Designing a nanobody against an archaeal plasmid stabilization protein

The target, a plasmid stabilization protein from unclassified Euryarchaeota: MGPRAVAAEKALQPKQRKKLEWWIARLKQDAFAGDQIPKALIPPQLATRSGLPAPIANAWRFELPLAHRGVYTVQSTPGIGAVVLILEILSHKDYDRLFGYG

The starting nanobody: QVQLVESGGGVVQPGRSLRLSCAASGSISSINEMGWYRQAPGKQRELVASIRTGDGSTNYADSVKGRFTISRDNSKNTMYLQMNSLKPEDTAVYYCYAENLYGKPGGPLVLILYWGQGTQVTVSS

In silico complex, binder last:
């Protein structure tokens, strides 16, 4: 099987996919390169949609073409090291709905 | 889990060669990319070279193109970095890394980075 089996990546337009690859490279260099989402504004649904225990300790976002946004969290997992979890890749409307901004 | 064991670093004169090795063990079937970053004192770590496990495609930093060659022994899960024509500016700690990037339809995209302990390469006259 190929090294990446990602449903969200399959749905992206080519320029969005290219920018996502750029962001993944940036996050390898600096996991905190995105914009931090204030902890008080992290919706509890972010954890449940991702299958993670609530509450998520930190969340970050980055922009993609066509007004899409990626949302990720960084975890330090014993025995694994740093883990970047890209939790959502959302349109502008879906992002506003998840974060409660209409 | 994935463990990475680096070897092959050392002190060499400019113009000489070194070959770094990175042996991967553990849950390695899901690894989609391996490669090398380096970090000199006071600098941010930078990508040196990477290789994709699926199609073998490679990527190199401009500063090492033509001098460094990354390769992988598919049967041994070992990655190599052949470093030729070494220069003082190549002096750094070199870290092997492995990437697991996966996800489900409609689920999160998970990026897990595994790092080796690092091996010092010093190029000095």
């Amino acid at each position: 099987m190929g090294p990446r089996a990602v449903a969200a990546e399959k749905a992206l337009q080519p320029k969005q996919r290219k920018k996502l690859e750029w962001w993944i490279a940036r996050l390898k260099q600096d996991a905190f390169a995105g914009d931090q989402i204030p902890k008080a504004l992290i919706p509890p649904q972010l954890a449940t949609r991702s299958g993670l225990p609530a509450p998520i300790a930190n969340a970050w976002r980055f922009e993609l073409p066509l007004a899409h946004r990626g949302v990720y969290t960084v975890q330090s997992t014993p025995g694994i090291g740093a883990v970047v979890l890209i939790l959502e890749i959302l349109s502008h409307k879906d992002y506003d709905r998840l974060f409660g901004y209409g | 889990q994935v463990q990475l064991v680096e070897s092959g670093g050392g002190v060499v004169q400019p113009g000489r060669s070194l070959r770094l090795s990175c042996a991967a063990s553990g849950s390695i079937s899901s690894i989609n990319e391996m490669g090398w970053y380096r970090q000199a004192p006071g600098k941010q770590r930078e990508l040196v070279a990477s290789i994709r496990t699926g199609d073998g495609s490679t990527n190199y930093a401009d500063s090492v193109k033509g001098r460094f060659t990354i390769s992988r022994d598919n049967s041994k899960n070992t990655m190599y970095l052949q470093m030729n024509s070494l220069k003082p500016e190549d002096t750094a700690v070199y870290y092997c890394y492995a990437e697991n990037l996966y996800g489900k339809p409609g689920g999160p995209l998970v990026l897990i980075l595994y790092w080796g302990q690092g091996t010092q390469v010093t190029v000095s006259s």

The site combines a target strand, I80 to L87, with helical residues including V6, I24, K28 and Q29. The nanobody's CDR3 loop runs along that strand, pairing backbone to backbone through L109 and L111. Numbering is sequential along each chain, not by an antibody scheme.

Structures and outcomes alike are computed: a prediction, rather than an experiment, settles each verdict. Each round makes substitutions in the working design, the best nanobody so far, and is compared with it.

Round 1. Q: In CDR2, R52 has no steady partner, while L109 rests against target V6 and I86. What does R52L+L109M do? A: Predicted binding is much weaker, and the starting design stays. The variant cannot be placed reliably on the target. Flexible methionine may fit less well than leucine, but either substitution could be responsible.

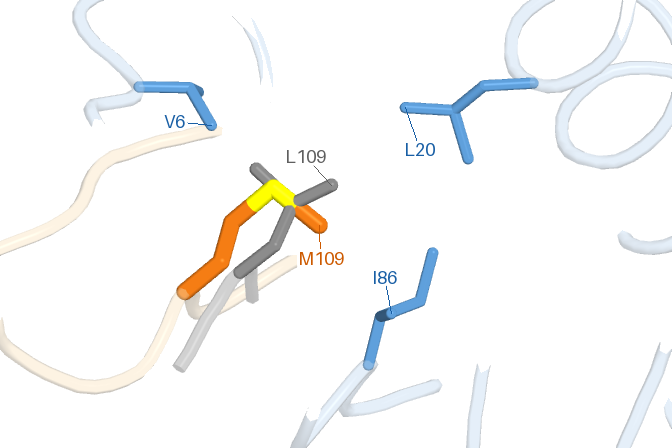
L109M laid onto the earlier pose, with the old side chain gray, the new one orange, and target V6, L20 and I86 blue. Here and below, any dashes link polar atoms that lie close in one sampled model; a bond that most other predictions lack is treated as absent in the text.

Round 2. Q: Y102 in CDR3 makes no lasting contact with the target. How does the larger ring of Y102W fare? A: It weakens predicted binding and is dropped. W102 finds no partner either, and L109 loses contact with target V6, suggesting that the bulk disturbs the loop indirectly.

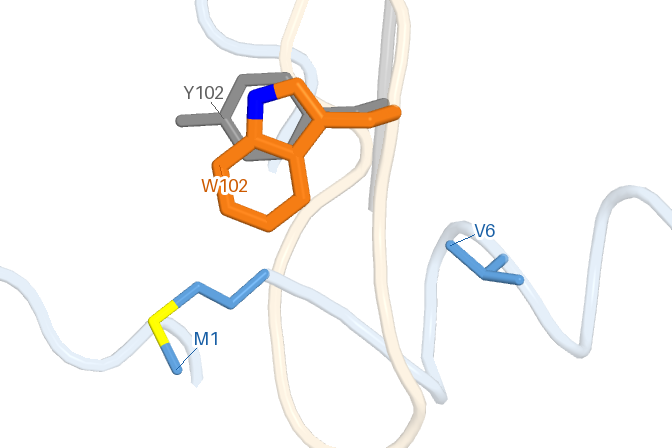
Y102W with target M1 and V6.

Round 3. Q: In CDR3, E99 forms a salt bridge with target K28, and L109 touches target V6 and I86. What follows from E99R+L109I? A: The pair is discarded, with far weaker predicted binding. No dependable pose emerges. Arginine may repel the lysine, and isoleucine branches closer to the backbone than leucine, but these effects cannot be separated.

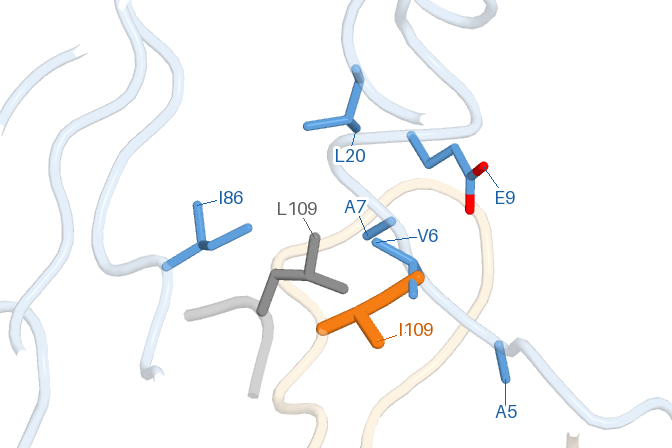
L109I laid onto the earlier pose, near target V6, E9, L20 and I86.

Round 4. Q: L111 lies against target I24 and V84, and L113 against target K28. What happens with L111E+L113N? A: Predicted binding becomes much weaker, so neither is kept. The complex has no trustworthy arrangement, plausibly because polar groups cover this largely hydrophobic patch poorly.

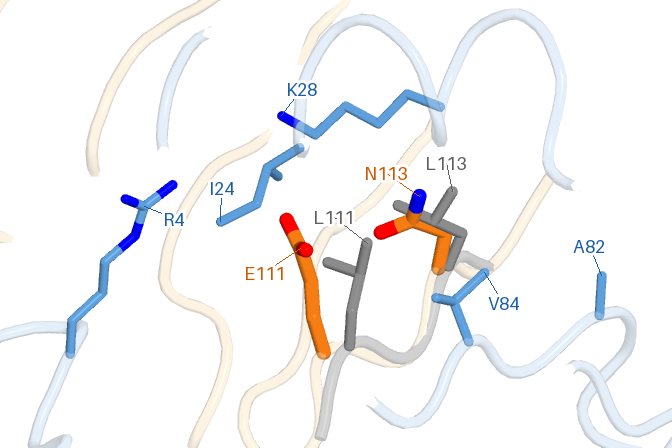
L111E+L113N laid onto the earlier pose, near target I24, K28, A82 and V84.

Round 5. Q: K104 in CDR3 has no regular partner, and I112 sits against target V83. What does K104I+I112E bring? A: Predicted binding is stronger, and this becomes the working design. I104 grazes target V6, E112 still meets target V83, and L113 gains a backbone hydrogen bond with target A82. Packing between Q1 and target I80, and between L109 and target I86, is lost. Longer strand pairing may explain the gain, though neither substitution can claim it alone.

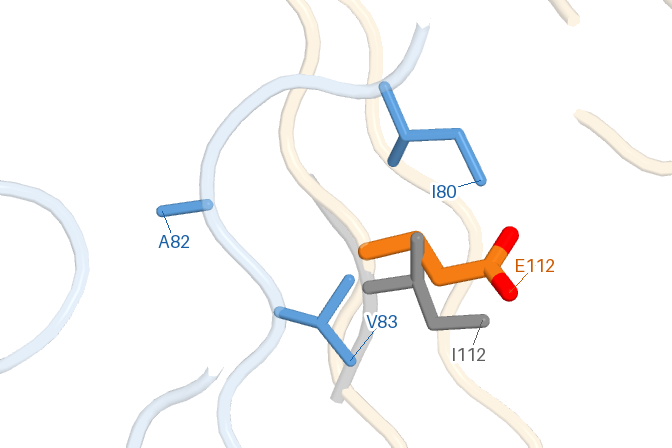
I112E with target I80, A82 and V83.

Round 6. Q: L111 now contacts target K28 and V84, while Y114 leans on target I80. Where does L111S+Y114L lead? A: To much weaker predicted binding, leaving the working design unchanged. The variant's placement is uncertain. Small, polar serine probably cannot replace leucine's packing, although losing the tyrosine ring may also matter.

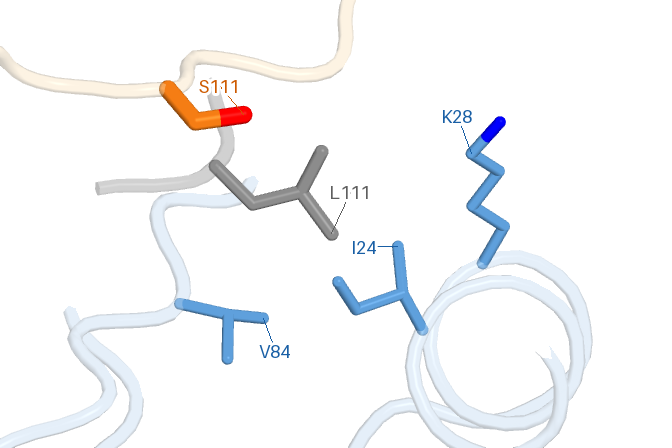
L111S laid onto the earlier pose, with target I24, K28 and V84.

Round 7. Q: P108 rests on target L87, and L109 on target A5, V6 and E9. How does P108G+L109F compare? A: Binding is predicted to be far weaker, and the pair is dropped. The nanobody shifts: G108 skims target A8, F109 meets target A8, L20 and I89, and the hydrogen bonds from G106 and G107 to target R4 and V6 disappear. A looser backbone, a larger ring or both may displace the loop.

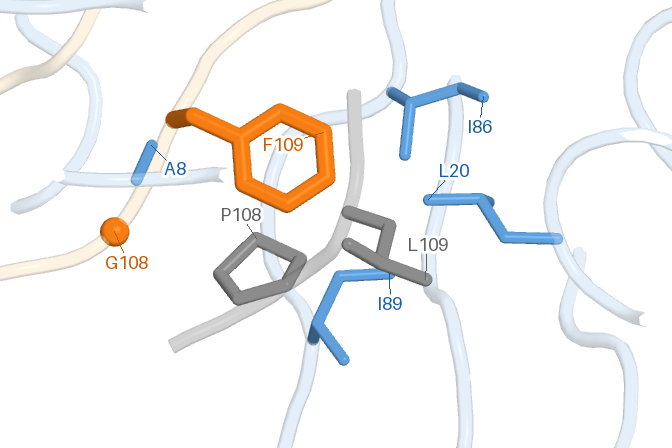
P108G+L109F with target A8, L20, I86 and I89, the old binder laid onto the new pose.

Round 8. Q: N100 in CDR3 has no consistent target contact. What is the effect of adding a charge with N100R? A: Predicted binding is essentially unchanged, and N100 stays. R100 also lacks a partner, while L111 trades target K28 for I24. The charge presumably lies too far from the target to matter.

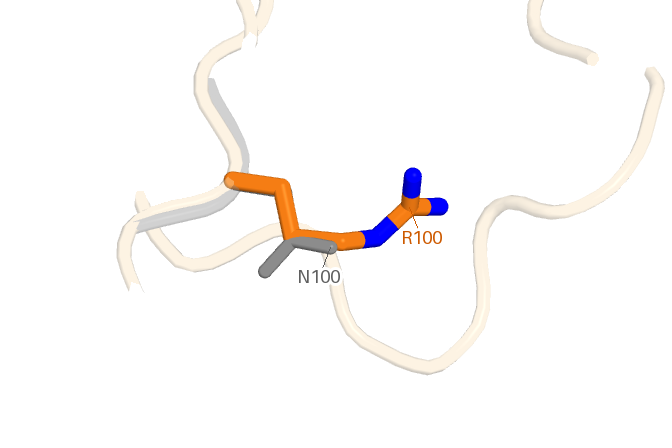
N100R, with no target residue near enough to be drawn.

Round 9. Q: L111 touches target K28 and V84 and pairs with the latter's backbone. What does L111F, another hydrophobic residue, do here? A: It makes predicted binding much weaker and is set aside. F111 reaches target I24, K28 and V84, but its backbone bond is gone. G107 loses its bond to target V6, and L109 its contact with target E9. The ring seems too bulky to let the strands pair closely.

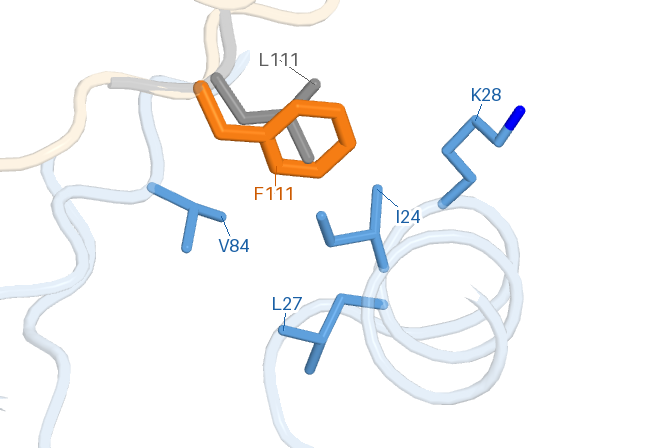
L111F with target I24, L27, K28 and V84.

Round 10. Q: With P108 against target L87, and L111 against target K28 and V84, what comes of P108M+L111M? A: Weaker predicted binding, so the working design stands. Both methionines preserve those contacts, and M111 keeps its backbone bond and adds target L27. Yet the pose moves, and the loop loses contacts with target R4 and V6. Methionine may be easier to accommodate than phenylalanine, but its effect is entangled with the loss of proline's rigidity.

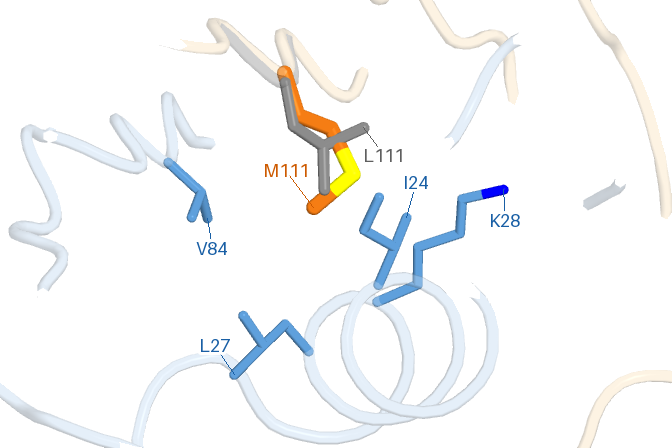
L111M with target I24, L27, K28 and V84.

Round 11. Q: G107 shares a backbone hydrogen bond with target V6. What happens when G107R gives it a side chain? A: Predicted binding is far weaker, and glycine remains. No reliable pose is found. The loop probably needs glycine's small size or its unusual backbone angles here.

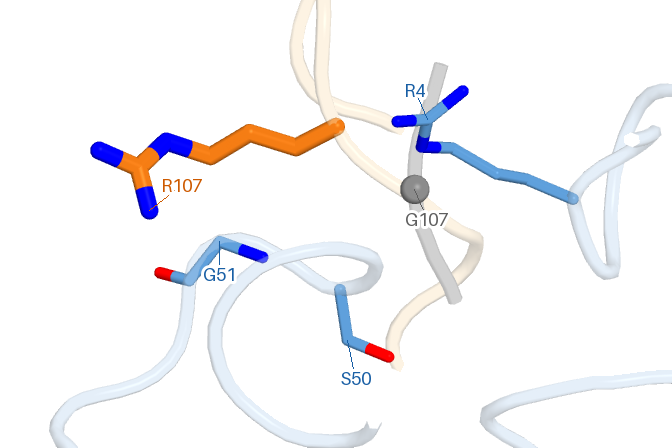
G107R laid onto the earlier pose, with target R4, S50 and G51.

Round 12. Q: L113 lies along target K28 and pairs with the backbone of target A82. How does L113G turn out? A: Much weaker predicted binding rules it out. The nanobody has no convincing placement. Glycine can still form backbone bonds, so leucine likely contributes by covering the lysine's hydrocarbon stem and steadying the strand.

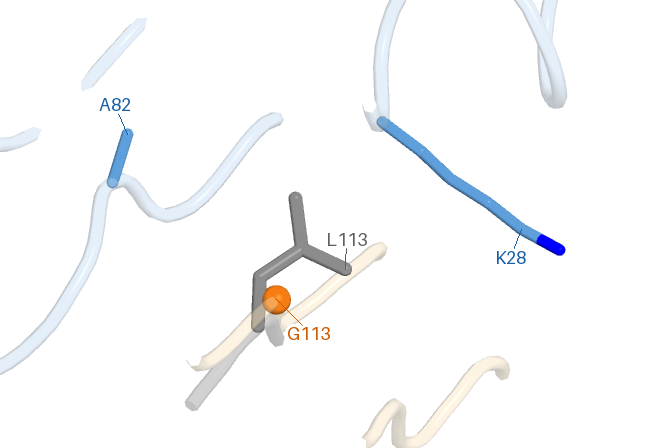
L113G with target K28 and A82.

Round 13. Q: Y97, at the base of CDR3, just brushes target K28, which L113 contacts more fully. What about Y97R+L113E? A: Predicted binding is much weaker, and both are discarded. The pose is unresolved. Glutamate might attract the lysine, but lost leucine packing or repulsion from the new arginine may outweigh that.

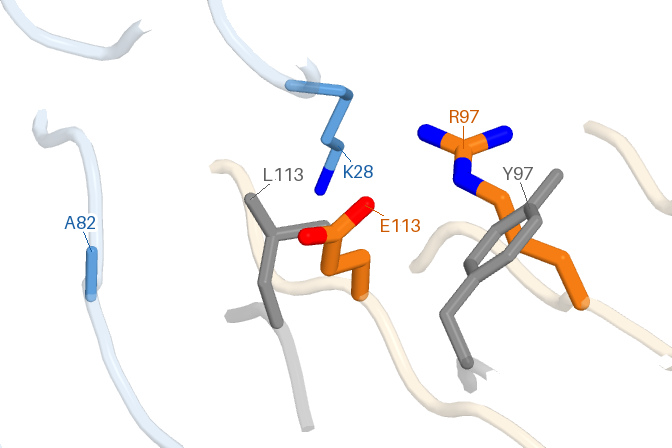
Y97R+L113E with target K28 and A82.

Round 14. Q: In CDR3, L101 and G103 lightly touch target I24 and V6, respectively. What does L101T+G103N change? A: The pair weakens predicted binding and is not retained. T101 has no steady partner, N103 grazes target G2, and the nanobody moves. Contacts form elsewhere, including a backbone bond from L111 to target I86, but apparently do not repay those lost with target R4 and V6.

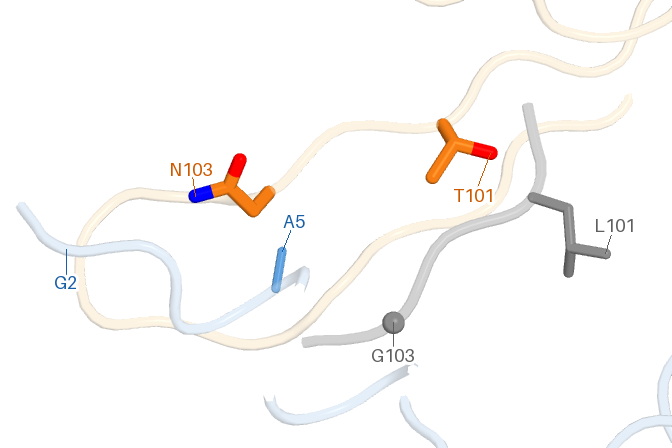
L101T+G103N with target G2 and A5, the old binder laid onto the new pose.

Round 15. Q: L109 nestles among target A5, V6 and E9, its backbone bonded to target I86. What follows from L109D? A: Far weaker predicted binding, so leucine stays. No credible pose remains. Aspartate would probably bury a charge among hydrophobic groups, close to the like charge of target E9.

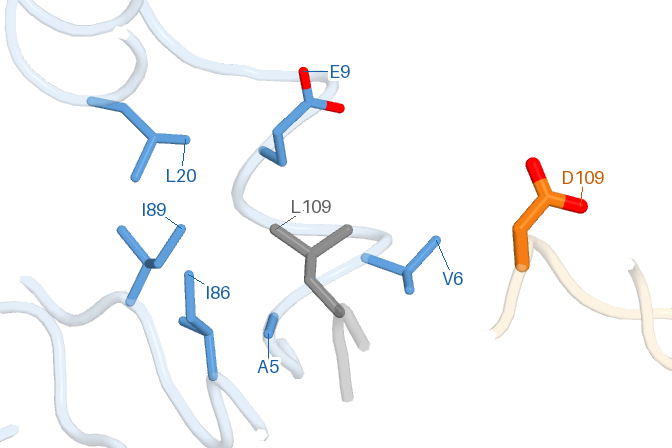
L109D laid onto the earlier pose, near target A5, V6, E9 and I86.

Round 16. Q: P108 and V110 cover target L87 and L85, respectively. How does P108A+V110F fare? A: Predicted binding is much weaker, and the pair is dropped. In a shifted pose, A108 bonds to the backbone of target A5, and F110 contacts target M1, L85 and L87. L111 loses its backbone bond with target V84, suggesting that the new contacts come at the cost of strand alignment.

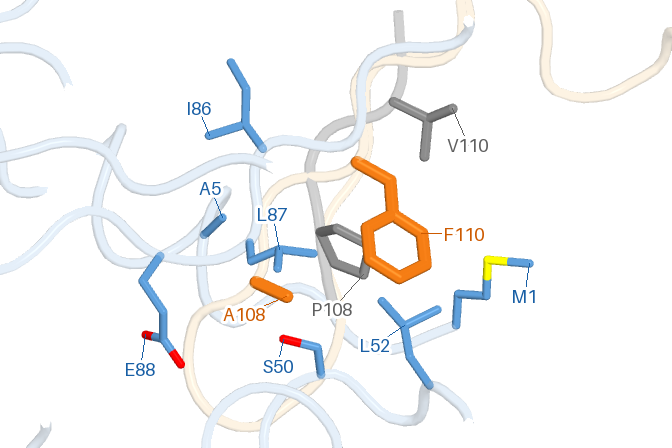
P108A+V110F near target M1, A5, I86 and L87.

Round 17. Q: E33 in CDR1 forms a salt bridge with target K28, and the backbone of G106 bonds to target R4. What does E33N+G106A do? A: Predicted binding comes out weaker, and neither is kept. A106 preserves its bond, but N33 scarcely reaches the lysine, and framework R45 loses its bond to target Q29. The missing salt bridge is a plausible cause, though it is not tested alone.

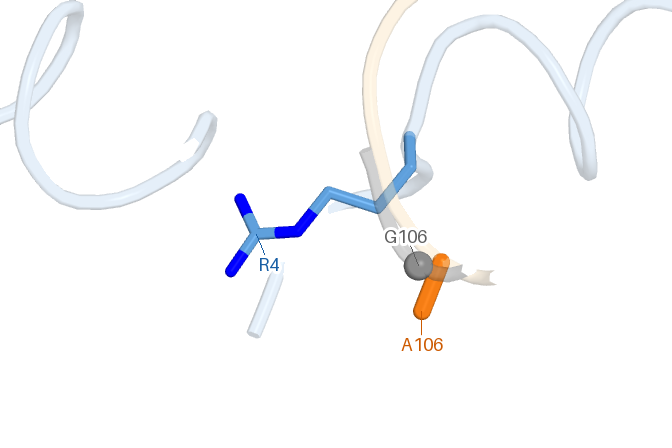
G106A with target R4.

Round 18. Q: E99 also forms a salt bridge with target K28. What is the result of E99S? A: Predicted binding is stronger, and the substitution joins the working design. S99 hardly touches the lysine, but Y37, L101 and L109 gain packing against target Q29, I24 and I86, respectively, while Y114 leaves target I80. With E33 already pairing with the lysine, a small neutral residue may let the surfaces settle together.

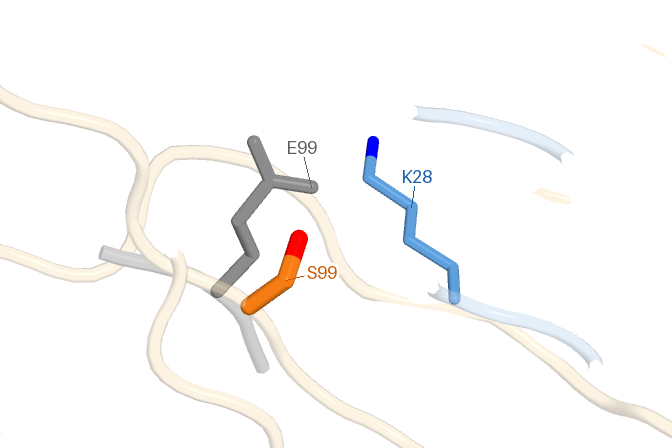
E99S with target K28.

The best design overall carries E99S+K104I+I112E. Its interface is confidently modelled, and its predicted binding is much stronger than at the start.

Its sequence: QVQLVESGGGVVQPGRSLRLSCAASGSISSINEMGWYRQAPGKQRELVASIRTGDGSTNYADSVKGRFTISRDNSKNTMYLQMNSLKPEDTAVYYCYASNLYGIPGGPLVLELYWGQGTQVTVSS

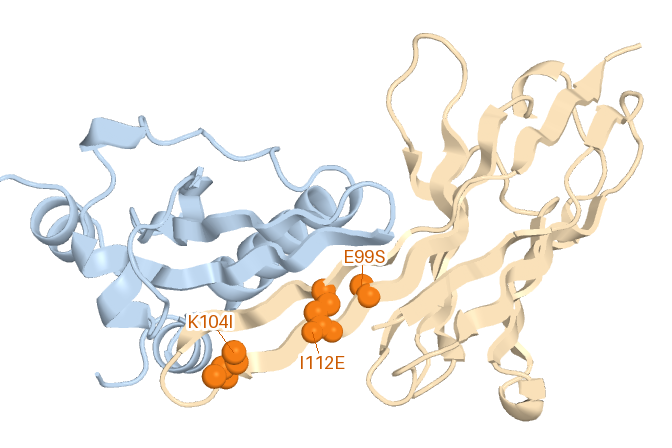
The final complex, with the target pale blue, the binder pale orange and side chains that differ from the start as orange spheres.

What does this target want from a binder? The predictions favor a CDR3 that extends the target's sheet, with L109, L111 and L113 bonding to the backbones of target I86, V84 and A82. Leucine fares best at all three among the residues tried. G107 holds target V6 through its backbone, while compact P108 and V110 cover target L85 and L87. Around target K28, the favored combination is acidic E33 with small, neutral S99, and nearby L101 meets target I24 while framework Y37 and R45 engage target Q29. I104 and E112 are supported only as a pair.

The predictions disfavor an acid at binder position 109, an aromatic ring at 111, removal of the side chain at 113 and a bulky residue at 107. They also warn against gaining contacts by shifting the loop away from target V6.